User: The target is tubulin-specific chaperone A from Pezizales, possibly just one domain of it. The binder is a 69-residue minibinder.

Target sequence: MPPPSALDIRTSSVVRLIKEESSYHKELASAKKSLEKMLAGEEPDEYELRQQRKVVEETKAMIPEVRTRLQTALEALKFQLELQKSPESEPAQCKEKAQKAIDDAQKLLGEALE

Starting binder: SLLERLLRSFGVDDPEVIAEIKANYQFPDIVEKVLDRFLRRKPGLTPARRRSLMNKILDAIVANREYFQ

The two are predicted to dock like this:
């Protein structure tokens, strides 16, 4: 199997980081729900509560980090695509994939953090 | 090598893991699987921190791939 091109690598990094942000949001919602359930129960275990609060706080901190990484990956992908404007530089399908990843990333990064 | 020094700077210091990544650094999906296997063995990492560390390493490998040989 041949190694991926520079354009494909940059595209895959953006796609990966978009998926990673979605995963952190889902993990955060789940972690918060678990914490609420623990607090509503009788005699919650303080050690388990401390560990669950750590999970919530660490997951929450990862969202701005992954958005920063996505911004960097987005800029690198845009630069790579500009380098390859020649029709012979890459297949059209790869360029279309790259442009879609750019559009998806720009939409995601334009959304406010909650 | 530069790749080896990079990996050690993130705490990836197992010689067999380093060798496997050096053989496969051009294939991010393979590197991701190798890193996931290694990082799951590390104590004290929450799933979120493990994911963050893996992404940091993958981003560094991608950013510097042209300098690895």
């Amino acid at each position: 199997m041949p190694p991926p091109s520079a354009l494909d690598i940059r595209t895959s990094s953006v796609v990966r980081l978009i998926k990673e942000e979605s995963s952190y949001h889902k993990e955060l919602a789940s972690a918060k729900k678990s914490l609420e359930k623990m607090l509503a129960g009788e005699e919650p275990d303080e050690y388990e509560l401390r560990q669950q609060r750590k999970v919530v706080e660490e997951t929450k901190a990862m969202i701005p980090e992954v958005r920063t990484r996505l911004q960097t990956a987005l800029e690198a992908l845009k630069f790579q695509l500009e380098l390859q404007k020649s029709p012979e530089s890459e297949p059209a399908q790869c360029k279309e994939k790259a442009q879609k990843a750019i559009d998806d990333a720009q939409k995601l990064l334009g959304e406010a953090l909650e | 090598s530069l790749l080896e020094r990079l990996l050690r700077s993130f705490g990836v210091d197992d010689p067999e893991v380093i060798a496997e990544i050096k053989a496969n650094y051009q294939f991010p999906d393979i590197v991701e699987k190798v890193l996931d296997r290694f990082l799951r063995r590390k104590p004290g990492l929450t799933p979120a921190r493990r994911r963050s560390l893996m992404n940091k390493i993958l981003d560094a490998i991608v950013a510097n791939r042209e300098y690895f040989q």

What is the site like?

Advisor: It spans the target's proline-rich N-terminus, M1 to P4, and a helical surface bearing basic R16 and R69, acidic E20, E27, E58 and E65, and greasier I9, Y24 and M62. The starting binder meets the prolines with loop residues Q26 and F27, and the helices mainly with its helix 4. Every structure and binding effect here is inferred by computation, not observed.

User: With this binder as the parent sequence, what does S52R do?

Advisor: The mutant ranks worse. In helix 4, S52 hydrogen-bonds to the target's E65 and, through its backbone, to Y24. Arginine might seem to suit E65, but no reliable pose emerges, perhaps because it is too long for this spot.

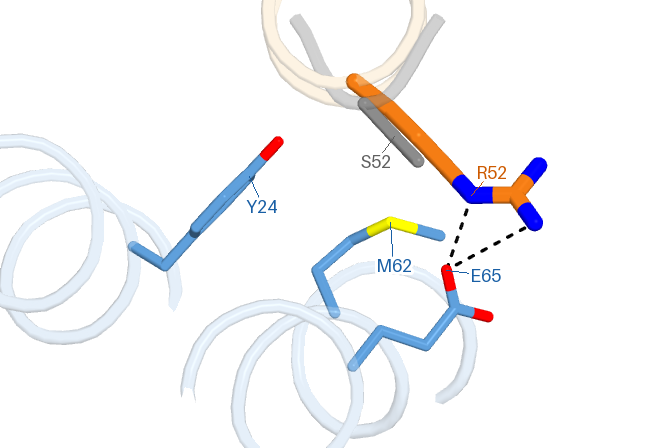
S52R beside target Y24, M62 and E65, with the old side chain in gray, the new one in orange and target residues in blue. Throughout, dashed lines are the polar contacts of just the one model drawn; the discussion ignores those that don't recur across predictions.

User: What about Q26H, A48Q and D59A together?

Advisor: They are predicted to weaken binding greatly. Q26 rests on the target's P3, A48 fits against its Y24 and T59, and D59 forms salt bridges with its R16 and R69. The mutant's placement is uncertain. Crowding at 48 is plausible, but the mutations cannot be judged separately.

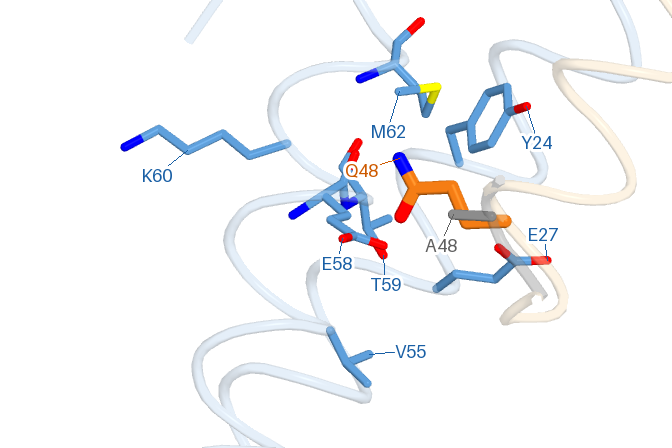
A48Q, overlaid on the parent's pose, near target Y24, V55 and T59.

User: And N55D with D59A?

Advisor: This mutant scores far below the parent sequence. N55, midway along helix 4, hydrogen-bonds to the target's R16 and E20. Aspartate would put negative charge beside E20, while alanine gives up the salt bridges at 59. Either could explain why the model cannot settle on a pose.

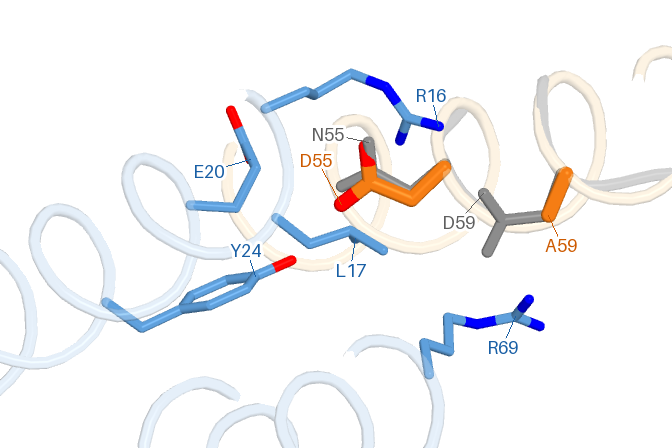
N55D and D59A, overlaid on the parent's pose, near target R16, E20 and R69.

User: How do R51K, N55W and L58W fare?

Advisor: They rank worse, and the docking is doubtful. R51 pairs with the target's E20 and E27 and lies against Y24, while L58 leans on its R16. Lysine keeps the charge but lacks arginine's broad hydrogen-bonding head, and the tryptophans add considerable bulk where N55 and L58 sit.

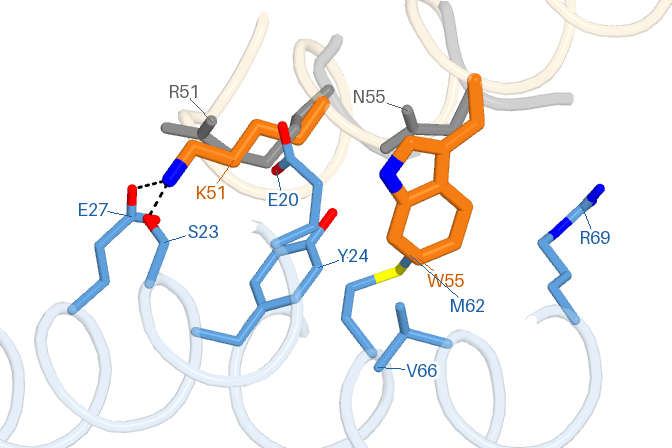
N55W and R51K with target E20, Y24, E27 and R69.

User: What does L58H do alone?

Advisor: It is predicted to be deleterious, with no dependable pose. Leucine offers a nonpolar surface to the long side chain of the target's R16, and a polar, rigid histidine ring may fit it less well.

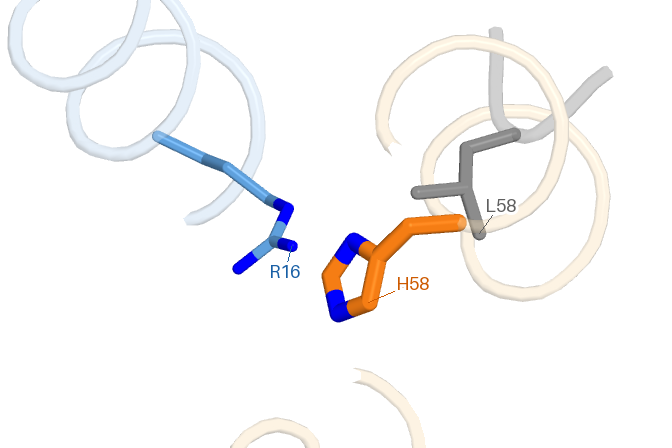
L58H beside target R16.

User: How about R49A with D59R?

Advisor: The pair is predicted to bind much worse. Alanine strips away the side chain that R49 lays against the target's E58. At 59, arginine would face the target's R16 and R69 with like charge. Repulsion is a reasonable guess, though the mutant has no trustworthy pose to confirm it.

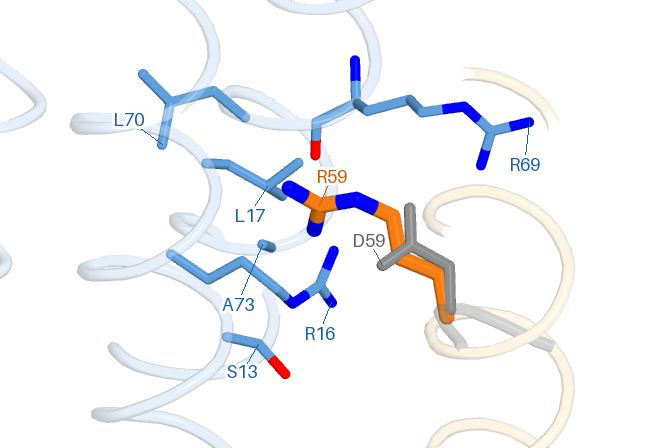
D59R, overlaid on the parent's pose, near target R16, L17 and R69.

User: And F27M with A48H?

Advisor: That mutant ranks far worse and cannot be placed with confidence. The ring of F27 covers the target's P2, P3 and P4, and aromatic rings stack well on proline. Methionine loses that flat face, while histidine may crowd the target's Y24 and T59.

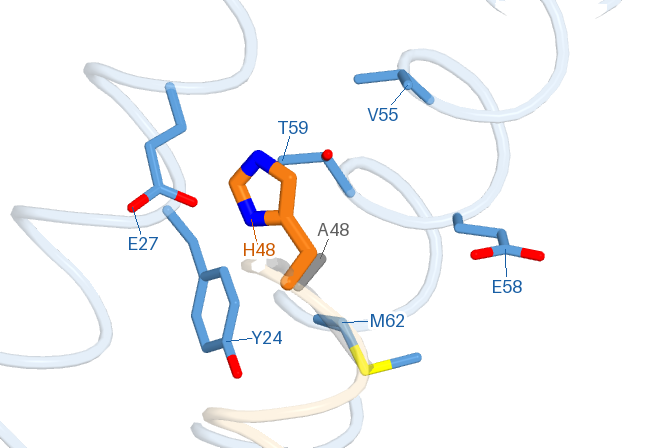
A48H, overlaid on the parent's pose, near target Y24, T59 and M62.

User: What happens with K56E?

Advisor: It scores below the parent sequence. K56, in helix 4, forms a salt bridge with the target's E65 and lies against R69. Glutamate could in principle pair with R69, but the pose becomes uncertain, suggesting that repulsion from E65 matters more.

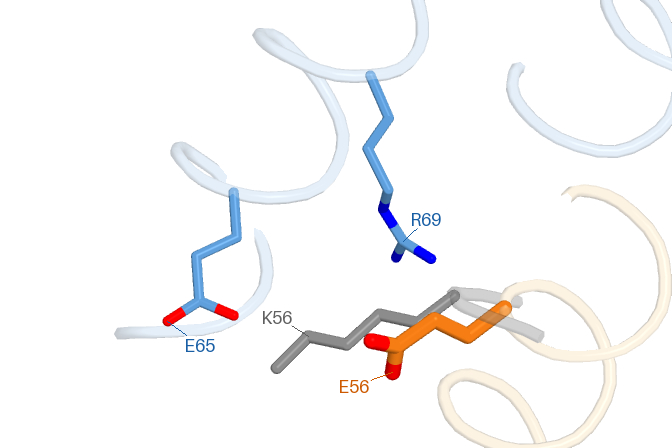
K56E between target E65 and R69.

User: And D59Q?

Advisor: It ranks far better and becomes the parent sequence. Glutamine gives up the salt bridges to the target's R16 and R69 and makes no lasting contact itself. The binder shifts: F27 reaches the target's M1, while in helix 3, P28 meets P4 and D29 pairs with R16. The hydrogen bonds from binder T46 to target E58 and from binder A48 to target Y24 disappear. The gain seems to come from this rearrangement, so the old salt bridges are not essential.

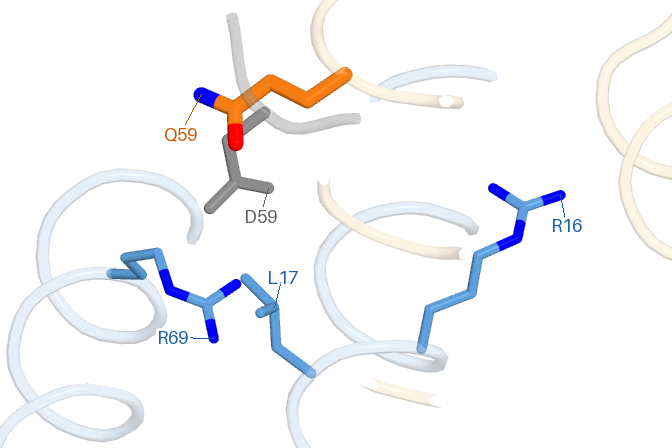
D59Q near target R16, L17 and R69.

User: From that parent, what do P28L, E32Y and S52M do?

Advisor: Together they are predicted to be strongly deleterious. In the shifted pose, P28 touches the target's P4, E32 pairs with its R16, and S52 hydrogen-bonds to its E20 and Y24. The mutations remove a rigid ring, a charge and a small hydroxyl side chain at once, leaving no convincing pose.

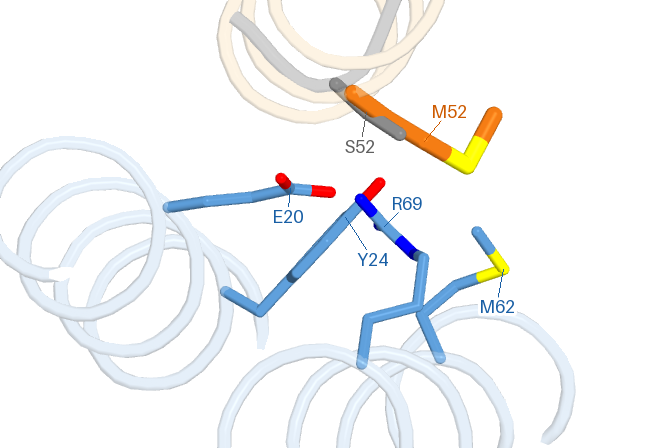
S52M, overlaid on the parent's pose, near target E20, Y24 and M62.

User: What about F27V with D29N?

Advisor: The mutant scores far below its parent. Valine offers less surface than F27 to the target's M1, P2 and P3, and asparagine lacks the charge that pairs D29 with R16. With the docking unresolved, either loss could be responsible.

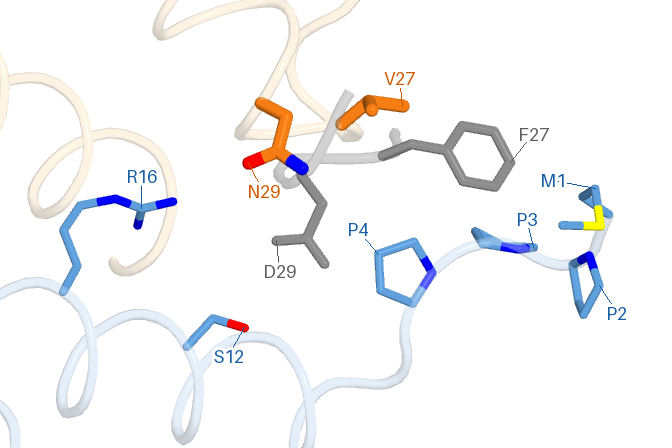
F27V and D29N with target M1 to P4 and R16.

User: And E32D with N55W?

Advisor: These rank far worse, with no reliable pose. Aspartate keeps the charge of E32 but may fall short of the target's R16. N55 now hydrogen-bonds to the target's E20 and the backbone of R16, an arrangement that bulky tryptophan is unlikely to reproduce.

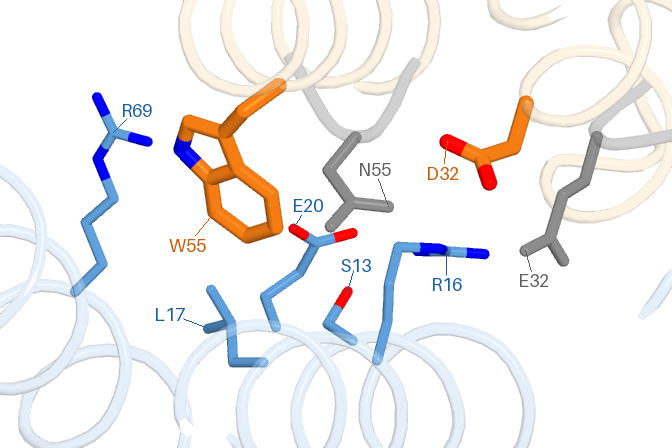
N55W and E32D near target R16, L17 and E20.

User: How do F27L, P28E and E32Q fare?

Advisor: Binding is predicted to weaken sharply, and the binder's position is unclear. Leucine and glutamate replace the rings that meet the target's N-terminus, while glutamine cannot keep the salt bridge to its R16. Their individual effects are unknown.

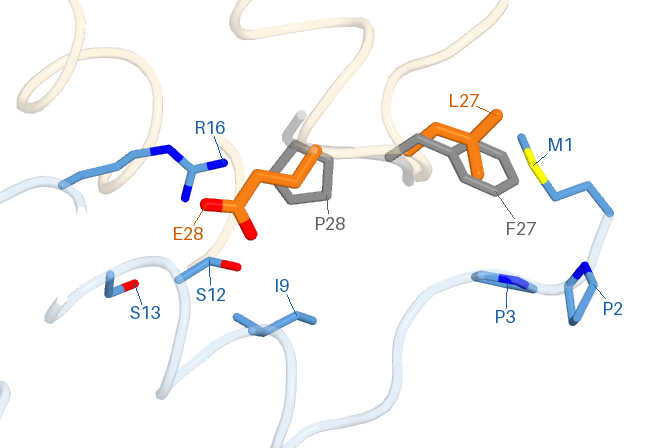
F27L and P28E, overlaid on the parent's pose, near target M1 to P3 and R16.

User: What does P28V do alone?

Advisor: It ranks far worse. Valine leaves the target's P4 and only grazes R16. The binder moves, taking F27 off the target's P2 and P3 and breaking the salt bridge from D29 to R16. Proline at the start of helix 3 probably helps hold these neighbors in position.

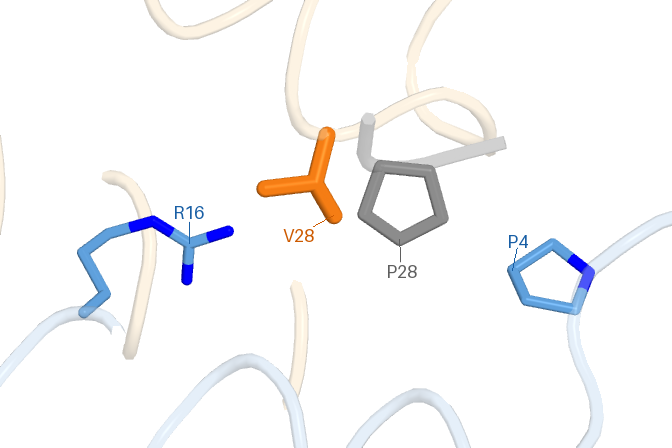
P28V with target P4 and R16.

User: And F27S alone?

Advisor: It is predicted to bind much worse, without a credible pose. Small, polar serine cannot cover the target's M1, P2 and P3 as phenylalanine does, which suggests that this patch is an important anchor.

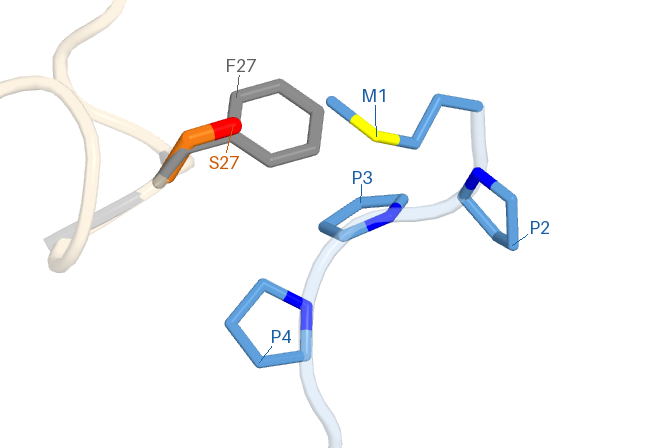
F27S, overlaid on the parent's pose, beside target M1 to P4.

User: What about Q26F, R51S and R65W?

Advisor: The combination scores far below the parent sequence. W65 sits more fully on the target's I9 than arginine does, but F26 only brushes P3 and P4. R51 lies along the target's K19 and E20 and hydrogen-bonds to S23, whereas serine hardly reaches E20. Binder F27 also loses P2, and D29 loses R16. These losses appear to outweigh the added packing.

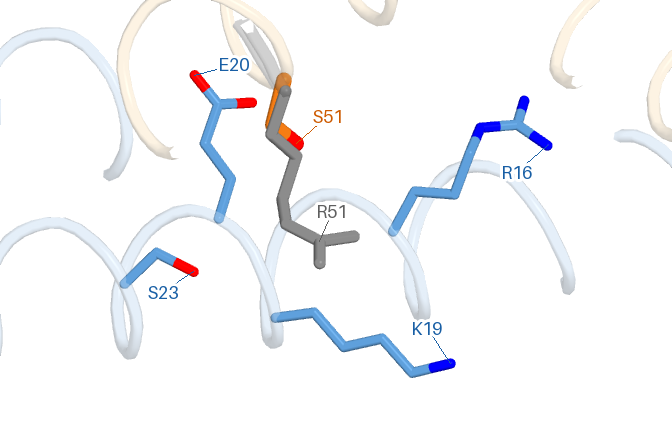
R51S near target K19, E20 and S23.

User: And Q26L with F27Y?

Advisor: They are predicted to strengthen binding, and both enter the parent sequence. Leucine keeps the contact with the target's P3 using a nonpolar side chain. Tyrosine retains a ring against P2 and P3 and adds a hydrogen bond to the backbone of M1. Both suit this patch, though neither can be credited alone.

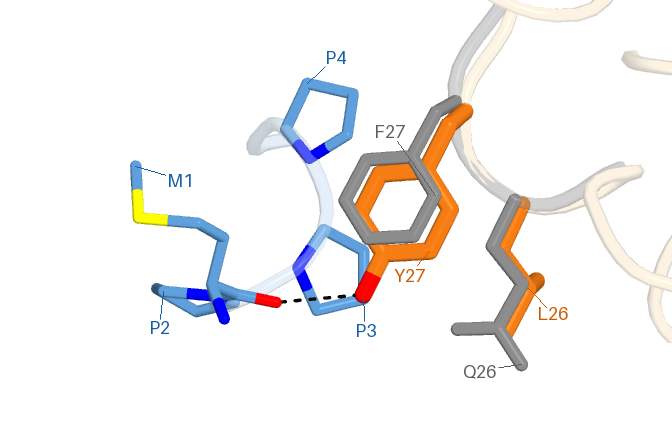
F27Y and Q26L against target M1 to P4.

User: How do R50K, M54K and Q59D fare?

Advisor: The mutant ranks better and becomes the parent sequence. Position 50 makes no persistent contact before or after. M54 has none either, but lysine there forms a salt bridge with the target's E20. Q59 only skims the target's S13, while aspartate restores the salt bridges to R16 and R69.

Binder Y27 gains the target's P4 and T46 regains E58. Meanwhile P28 leaves P4, D29 and E32 leave R16, and E32 ends up near the like-charged E20. Since replacing D59 is predicted to help earlier, its value may depend on its neighbors, perhaps K54.

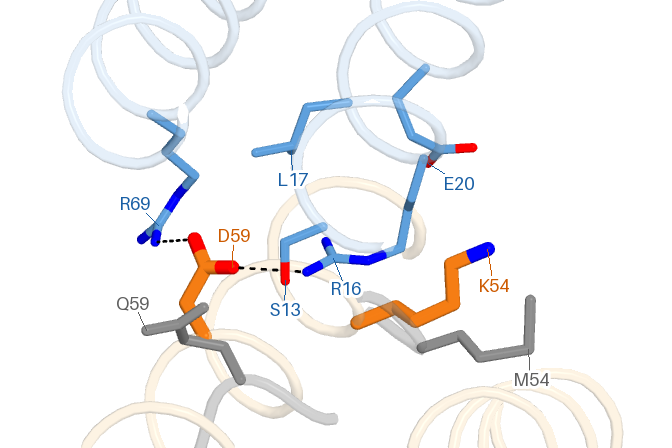
Q59D and M54K with target R16, E20 and R69.

User: What about R51Y with R65K?

Advisor: They are predicted to be highly deleterious. R51 again pairs with the target's E20 and E27, whereas tyrosine lies on K19 and E20 without those salt bridges. Lysine at 65 has only a faint contact with the target's I9, where arginine packs despite the nearby R10. Binder Y27 also loses P4, and T46 swaps target E58 for E27. The lost charge at 51 is a likely cause, but is not isolated.

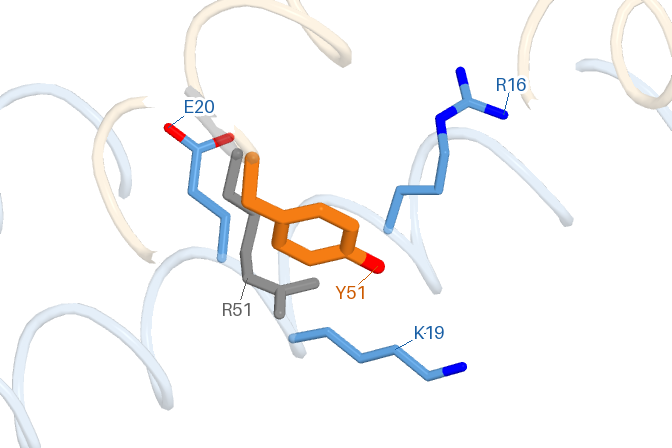
R51Y near target R16, K19 and E20, with the parent binder overlaid on the new pose.

User: Which design is best overall?

Advisor: The one carrying Q26L, F27Y, R50K and M54K, with aspartate back at 59. It ranks far better than the start, and its interface is predicted with confidence.

Final sequence: SLLERLLRSFGVDDPEVIAEIKANYLYPDIVEKVLDRFLRRKPGLTPARKRSLKNKILDAIVANREYFQ

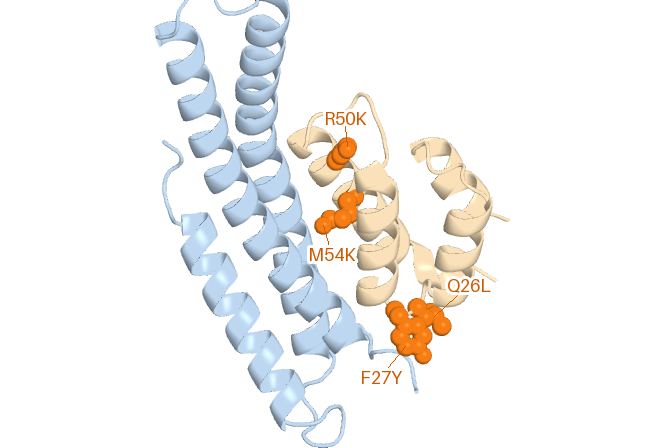
The final complex, with the target in pale blue, the binder in pale orange and side chains that differ from the start as orange spheres.

User: So what does this target want from a binder?

Advisor: The predictions favor an aromatic residue at binder position 27 over the target's N-terminal prolines, with L26 beside it and proline kept at 28. Along helix 4, they favor R51 and K54 facing the target's acidic E20, with R51 also reaching E27. Small A48 and S52 sit by the target's Y24, polar N55 links its R16 and E20, and L58 lies on R16. Position 59 depends on context: glutamine is favored in the starting binder, while the best design uses aspartate against the target's R16 and R69.

They disfavor serine at 27, valine at 28, arginine at 52, glutamate at 56 and histidine at 58. Bulk at 48 or 55, positive charge at 59 and replacing R51 also look risky, although that evidence comes only from combined mutations.